The target is the toxin CcdB from Spirochaetaceae, and the binder is a nanobody, numbered sequentially along its chain.

Target: MEQFDILYNKNKSSKNDVPYLINLQSDPMNILATTVVAPLRKTSKYSEQILTKLHIPITINNIDYTIFTSELASIPTNIIGDKVLNANYLRQDCTEAIDLLFTGF

Starting design: QVQLVESGGGLVQAGGSLRLSCAASGYTDGILLLGWFRQAPGKEREGVAAMFPLLDIILYADSVKGRFTISRDKGKNTVYLQMDSLKPEDTATYYCAAGTSEGFKKKKIHWGQGTQVTVSS

Computed backbone of the complex, before any changes:
């Protein structure tokens, strides 16, 4: 598991709402008990809640999702599924979104 | 519960330096953000510097870039703010802050009591 990997969410209570996760943790030893991630939600279902620059668009298998960086959290590693792709090309977008969180405190 | 104690504030002449310290104690494993905020009388509280240690990200307000440096002692859960080239407009109460989360939607900011920094001209 590498930083900016897109992975399946295995958590039965949340996977219908949050089908994917993005790994934001920089530590290459991401096999610890928890991992820092942000949720991906289907763009069409959440279009009214999406803020430009704060939330980041990504397409997976021809379906539009949005990365909700504002919802970054430490979650149990055992509910994180297999890698789908790596989105390192979004590093700057993610960093700028986190900067907006800091300035909006 | 996270507890934060700031120190290092004081009175200094313009162009001088101060180093603020913030010791975090209690439950520190859940900390996502460590940072410094400030509030001058009659003004909104504003972010000064922050780090997301697990993300390897450090952020600064534009007004302090090149003058202030945030750092961390990995072994002690202590965050520092080195403030160089101080200006009268840096006069404020400086607060240490720690951000934690419970799931994706429950965010909490833990605040210290604040330490006064006064920069005389």
């Amino acid at each position: 598991m590498e930083q900016f990997d897109i992975l399946y969410n295995k958590n039965k209570s949340s996977k219908n709402d949050v089908p994917y996760l993005i790994n934001l943790q920089s530590d290459p030893m991401n096999i610890l008990a928890t991992t820092v991630v942000a949720p991906l939600r289907k763009t069409s279902k959440y279009s009214e809640q999406i803020l430009t620059k704060l939330h980041i668009p990504i397409t997976i298998n021809n379906i539009d999702y949005t990365i909700f960086t504002s919802e970054l959290a430490s979650i149990p590693t055992n509910i994180i599924g297999d890698k789908v792709l790596n989105a390192n090309y979004l590093r700057q977008d993610c960093t700028e979104a986190i900067d907006l969180l800091f300035t909006g405190f | 519960q996270v507890q934060l104690v700031e120190s290092g504030g004081g009175l200094v002449q313009a162009g001088g330096s101060l180093r603020l310290s913030c010791a975090a104690s209690g439950y520190t494993d859940g900390i996502l953000l460590l940072g410094w905020f400030r509030q001058a009388p009659g003004k909104e509280r504003e972010g000064v510097a922050a780090m997301f240690p697990l993300l390897d990200i450090i952020l600064y307000a534009d007004s302090v870039k090149g003058r202030f440096t945030i750092s961390r002692d990995k072994g002690k859960n202590t965050v520092y703010l080195q403030m160089d080239s101080l200006k009268p407009e840096d006069t404020a109460t400086y607060y240490c802050a720690a951000g934690t989360s419970e799931g994706f939607k429950k965010k909490k900011i833990h605040w210290g009591q604040g330490t006064q920094v006064t920069v005389s001209s």

The nanobody's CDR2 lies against target residues L24 to S26, V36 and a helix carrying I98, D99 and F102. Its framework residue F37 covers target F102 and F105, while CDR3 reaches target E71 to A73. All structures are computed, and every effect comes from comparing predicted interfaces, with nothing measured.

Each candidate alters the parent, the best design so far, which is replaced only when bettered.

Problem: What does G103F/F104I, in CDR3, do to the starting design?

Solution: It is predicted to destabilize the complex severely, and no reliable pose emerges. Binder F104 lay in a largely hydrophobic patch including target V18, L21, V37 and I75, while G103 grazed target A73. Losing the ring or the glycine's flexibility could be responsible.

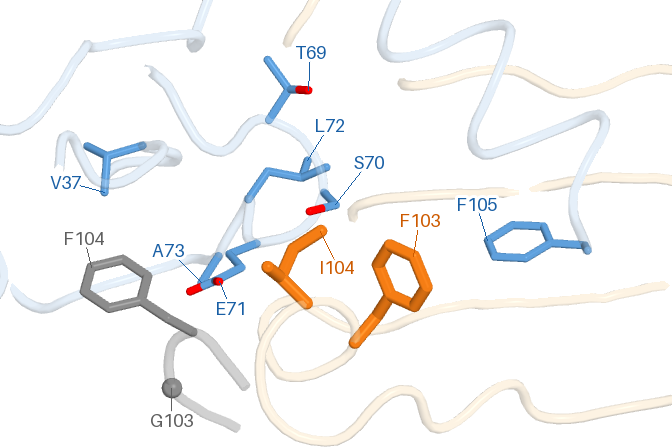
G103F/F104I overlaid on the parent's pose near target V37 and S70 to A73, with old side chains gray, new ones orange and target residues blue. In every panel, a dashed line is a polar contact in that particular model; a bond that most other predictions lack is treated as absent in the text.

Problem: How does L54F/F104L, spanning CDR2 and CDR3, compare?

Solution: Computed binding hardly moves, so the parent stays. Binder F54 keeps leucine's packing on target Q25 and V36 and its hydrogen bonds to S26, which use the binder's backbone. Binder L104 leaves the phenylalanine's patch for target F105, so that patch appears dispensable.

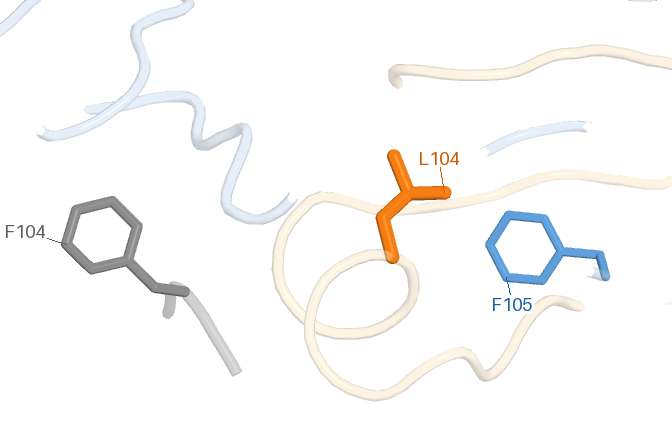
F104L beside target F105, with the parent overlaid on the new pose.

Problem: What follows from L55Y/I57F in CDR2?

Solution: The predicted effect is strongly negative, leaving the binder's placement uncertain. Binder L55 nestled against target L24 and V36, and I57 brushed T95 and I98. Two aromatic rings may be too bulky here.

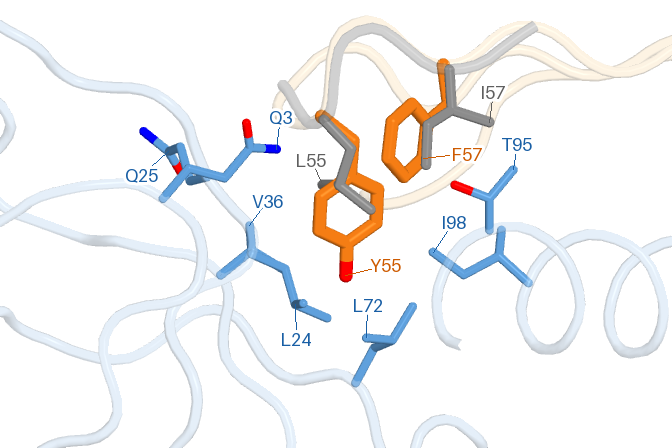
L55Y/I57F among target L24, V36, T95 and I98.

Problem: How does F104L/K105R, in CDR3, fare?

Solution: It is predicted to boost binding greatly and becomes the parent. Binder L104 again moves to target F105. Like the lysine, R105 lies against target E71, but it adds a hydrogen bond to the L72 backbone and is no longer close to the positive target R41. Binder L33 also gains contact with target F102. Since F104L gave no gain alongside L54F, arginine plausibly matters, though it is not tested alone.

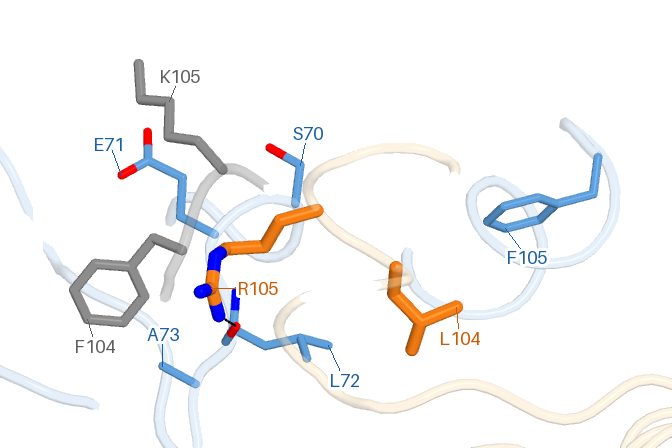
F104L/K105R near target E71, L72 and F105, with the earlier binder overlaid on the new pose.

Problem: What happens with F52V/P53L in CDR2?

Solution: Computed binding goes down sharply, with no trustworthy pose. Binder F52 rested on target I98, and P53 only skimmed S26. Valine may fall short of the helix, or the loop may need proline's rigidity.

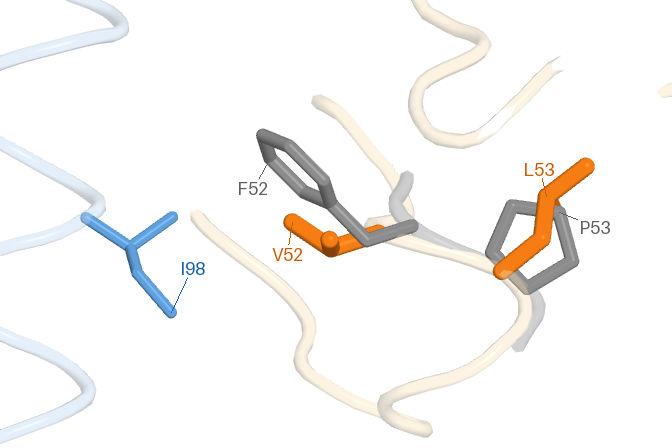
F52V/P53L beside target I98.

Problem: What is the effect of F52K/G103L, in CDR2 and CDR3?

Solution: The pair is predicted to be very damaging, and the pose becomes unreliable. Lysine would bring a charge to the nonpolar target I98. Leucine may also crowd CDR3 where glycine just touched target F105.

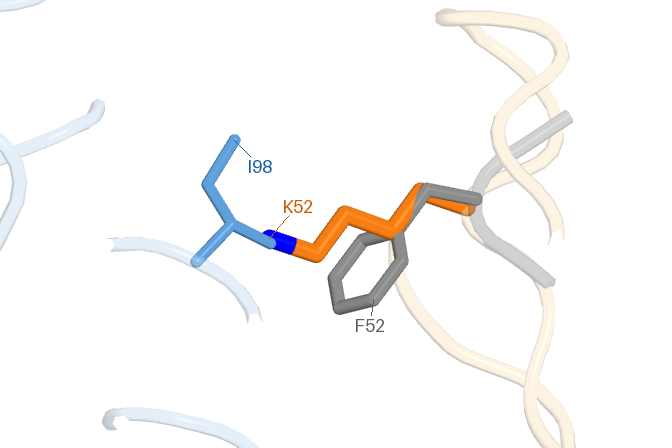
F52K by target I98, overlaid on the parent's pose.

Problem: How does the complex respond to L33M/L59V, in CDR1 and CDR2?

Solution: It is predicted to be greatly destabilized, with no dependable arrangement. Both binder leucines leaned on target F102, and L59 also on D99. The replacements remain hydrophobic, suggesting that shape or reach matters.

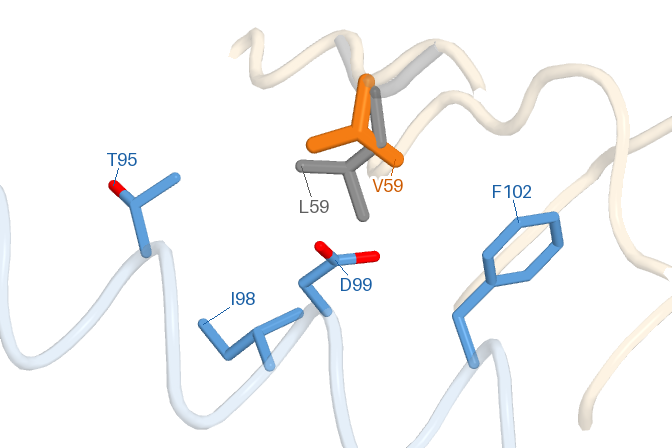
L59V near target I98, D99 and F102, overlaid on the parent's pose.

Problem: What comes of I57P/S101G, in CDR2 and CDR3?

Solution: These substitutions are predicted to diminish binding drastically, and the pose is unresolved. Binder I57 met target T95, while S101 sat against target L72 and A73 and hydrogen-bonded to the S74 backbone. Proline constrains a backbone and glycine loosens it, so either loop might lose its shape.

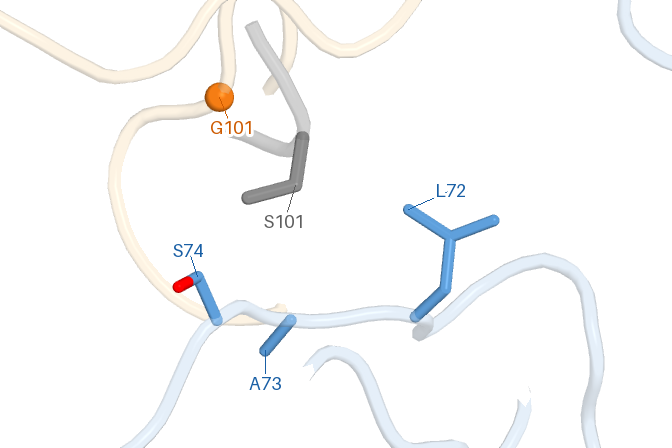
S101G near target L72, A73 and S74, overlaid on the parent's pose.

Problem: Where does L33M/L104I, in CDR1 and CDR3, leave the design?

Solution: Computed binding drops steeply, without a credible pose. Binder L33 and L104 covered target F102 and F105, respectively. Methionine at 33 and isoleucine at 104 have each appeared in an earlier unfavorable pair, so both are suspects.

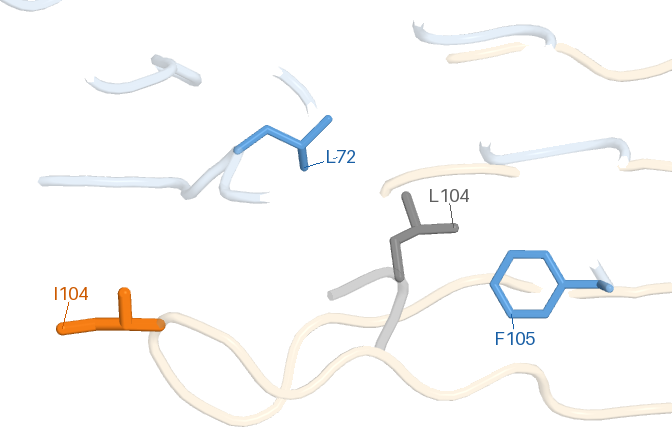
L104I near target L72 and F105, overlaid on the parent's pose.

Problem: What does I57D/K107Y do, in CDR2 and CDR3?

Solution: Its predicted effect is heavily negative, and the binder cannot be placed with confidence. Aspartate puts a charge where isoleucine packed against target T95. Tyrosine may not fit where the flexible lysine lay along target F105.

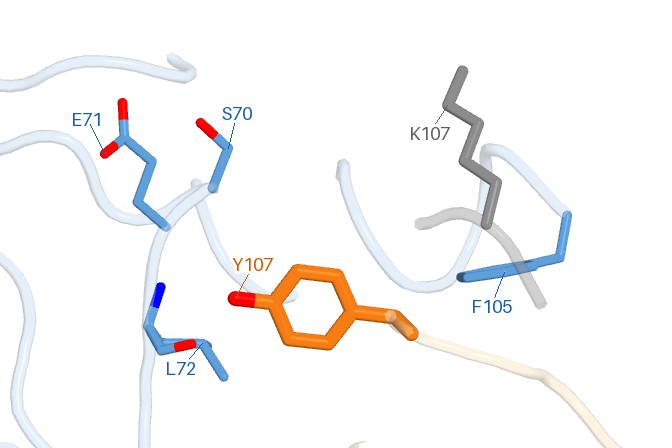
K107Y near target E71, L72 and F105, overlaid on the parent's pose.

Problem: How does F52W/R105E, in CDR2 and CDR3, perform?

Solution: It is predicted to destabilize the complex badly, leaving no convincing pose. Glutamate would face the like-charged target E71 and could not donate arginine's hydrogen bond to the L72 backbone. Tryptophan may also be oversized against target I98.

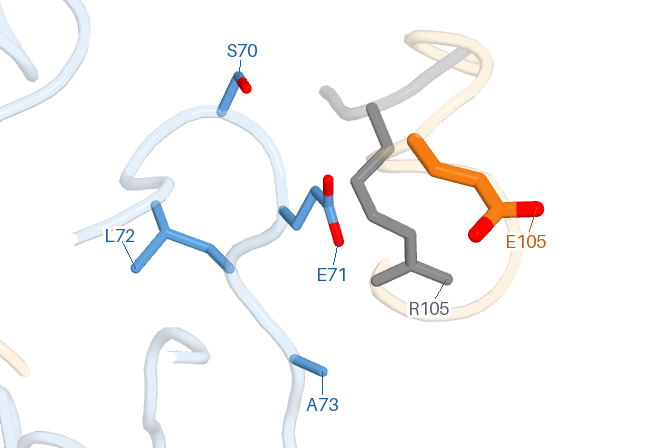
R105E near target S70 to A73.

Problem: What results from A50H/F52M in CDR2?

Solution: This candidate is predicted to be highly damaging, and its pose is uncertain. Little binder A50 sat against target F102, where histidine may lack room. Methionine also removes the flat ring that lay on target I98.

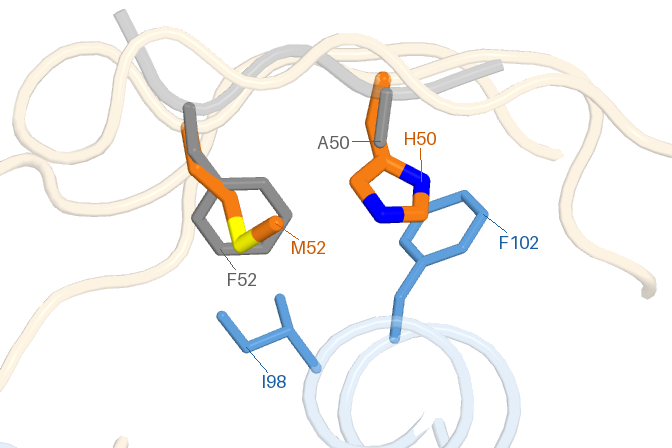
A50H/F52M near target I98 and F102, overlaid on the parent's pose.

Problem: What does S101A/K106D, in CDR3, bring?

Solution: Computed binding goes up, and this becomes the parent. Binder A101 still packs against target L72 and A73, while binder E102 takes over hydrogen bonding to the S74 backbone. Binder L104 adds contact with target L72, although R105 loses its hydrogen bond there and L59 leaves target F102. Neither residue at binder 106 touches the target consistently, so any contribution from it is probably indirect.

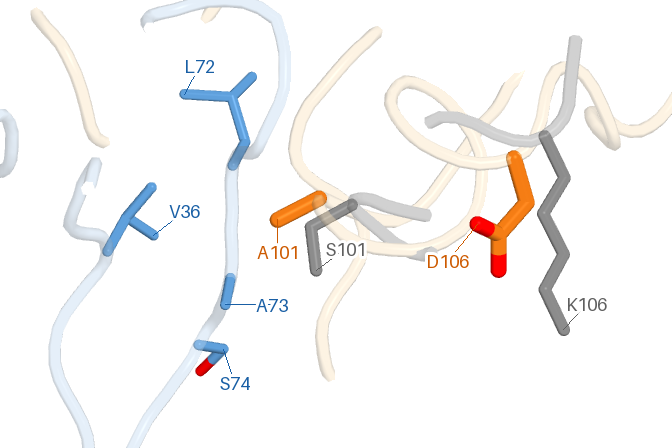
S101A/K106D with target V36 and L72 to S74.

Problem: How does L104F/I109L, in CDR3, measure up?

Solution: It is predicted to be tolerated, with no real gain, so the parent stays. Binder F104 keeps target L72 and trades F105 for I98, L101 and F102. Binder L109 loses isoleucine's contact with target F105. The gains and losses may cancel.

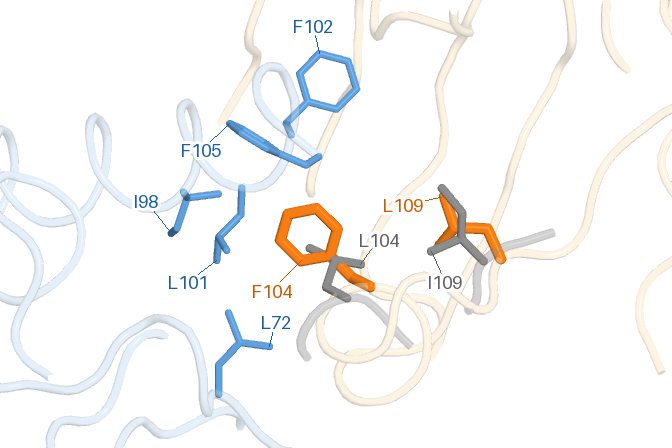
L104F/I109L among target L72, I98, L101, F102 and F105.

Problem: What happens with F52I/L104F, in CDR2 and CDR3?

Solution: The pair is predicted to diminish binding greatly. Binder F104 spreads across target L72, I98, L101, F102 and F105, but I52 scarcely reaches target I98, and binder I57 loses target T95. Because L104F was tolerated alongside I109L, losing the ring at 52 is the likelier cause.

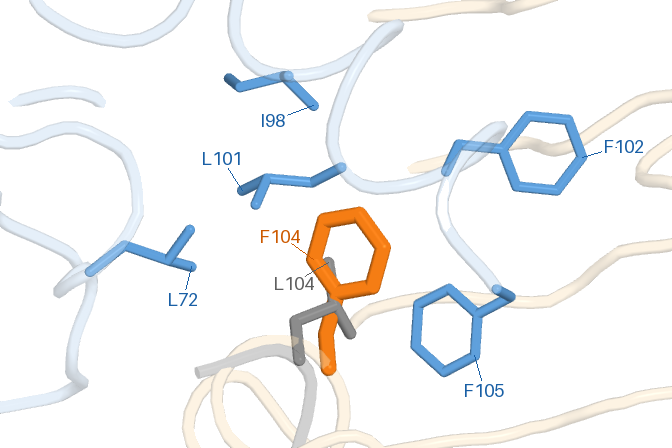
L104F among target L72, I98, L101, F102 and F105.

Problem: What is the effect of L54D/D56G in CDR2?

Solution: Computed binding is essentially unchanged, and the parent stays. Binder D54 retains the contact with target Q25 and the backbone pairing with S26. Both D54 and G56, whose predecessor only grazed S26, add backbone hydrogen bonds to it. This edge seems to depend mainly on the main chain.

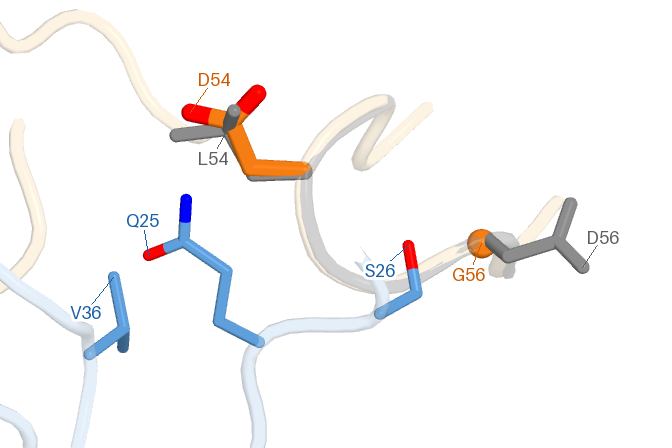
L54D/D56G near target Q25, S26 and V36.

The best design carries S101A/F104L/K105R/K106D and is predicted to bind far better than the start, with a confidently modelled interface.

Final design: QVQLVESGGGLVQAGGSLRLSCAASGYTDGILLLGWFRQAPGKEREGVAAMFPLLDIILYADSVKGRFTISRDKGKNTVYLQMDSLKPEDTATYYCAAGTAEGLRDKKIHWGQGTQVTVSS

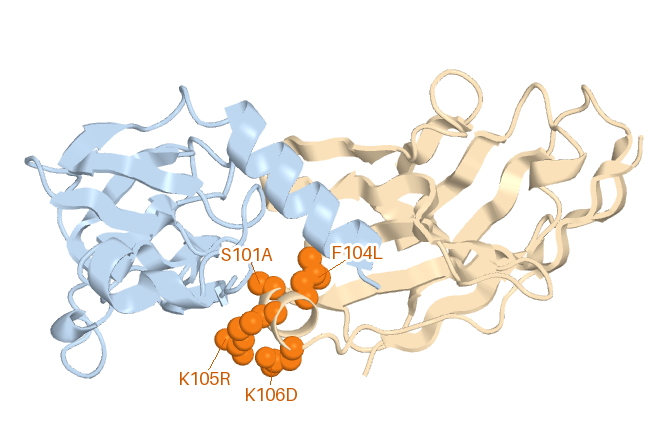
The final complex, with the target pale blue, the binder pale orange and side chains differing from the start as orange spheres.

The predictions favor hydrophobic cover for target I98, F102 and F105, supplied by binder L33, F37, A50, F52, L59, I109 and W111. Nonpolar L32 and L55 cover target V36, and I57 meets T95. In CDR3 they favor alanine at 101 against target L72 and A73, leucine or phenylalanine at 104, and arginine at 105 beside target E71. Binder 54 pairs with target S26 through its backbone and accepts varied side chains.

They disfavor replacing binder F52, adding bulk at 50, 55 or 103, altering L33 or I57, and placing an acid at 105. Because every substitution came with a partner, these preferences remain inferences.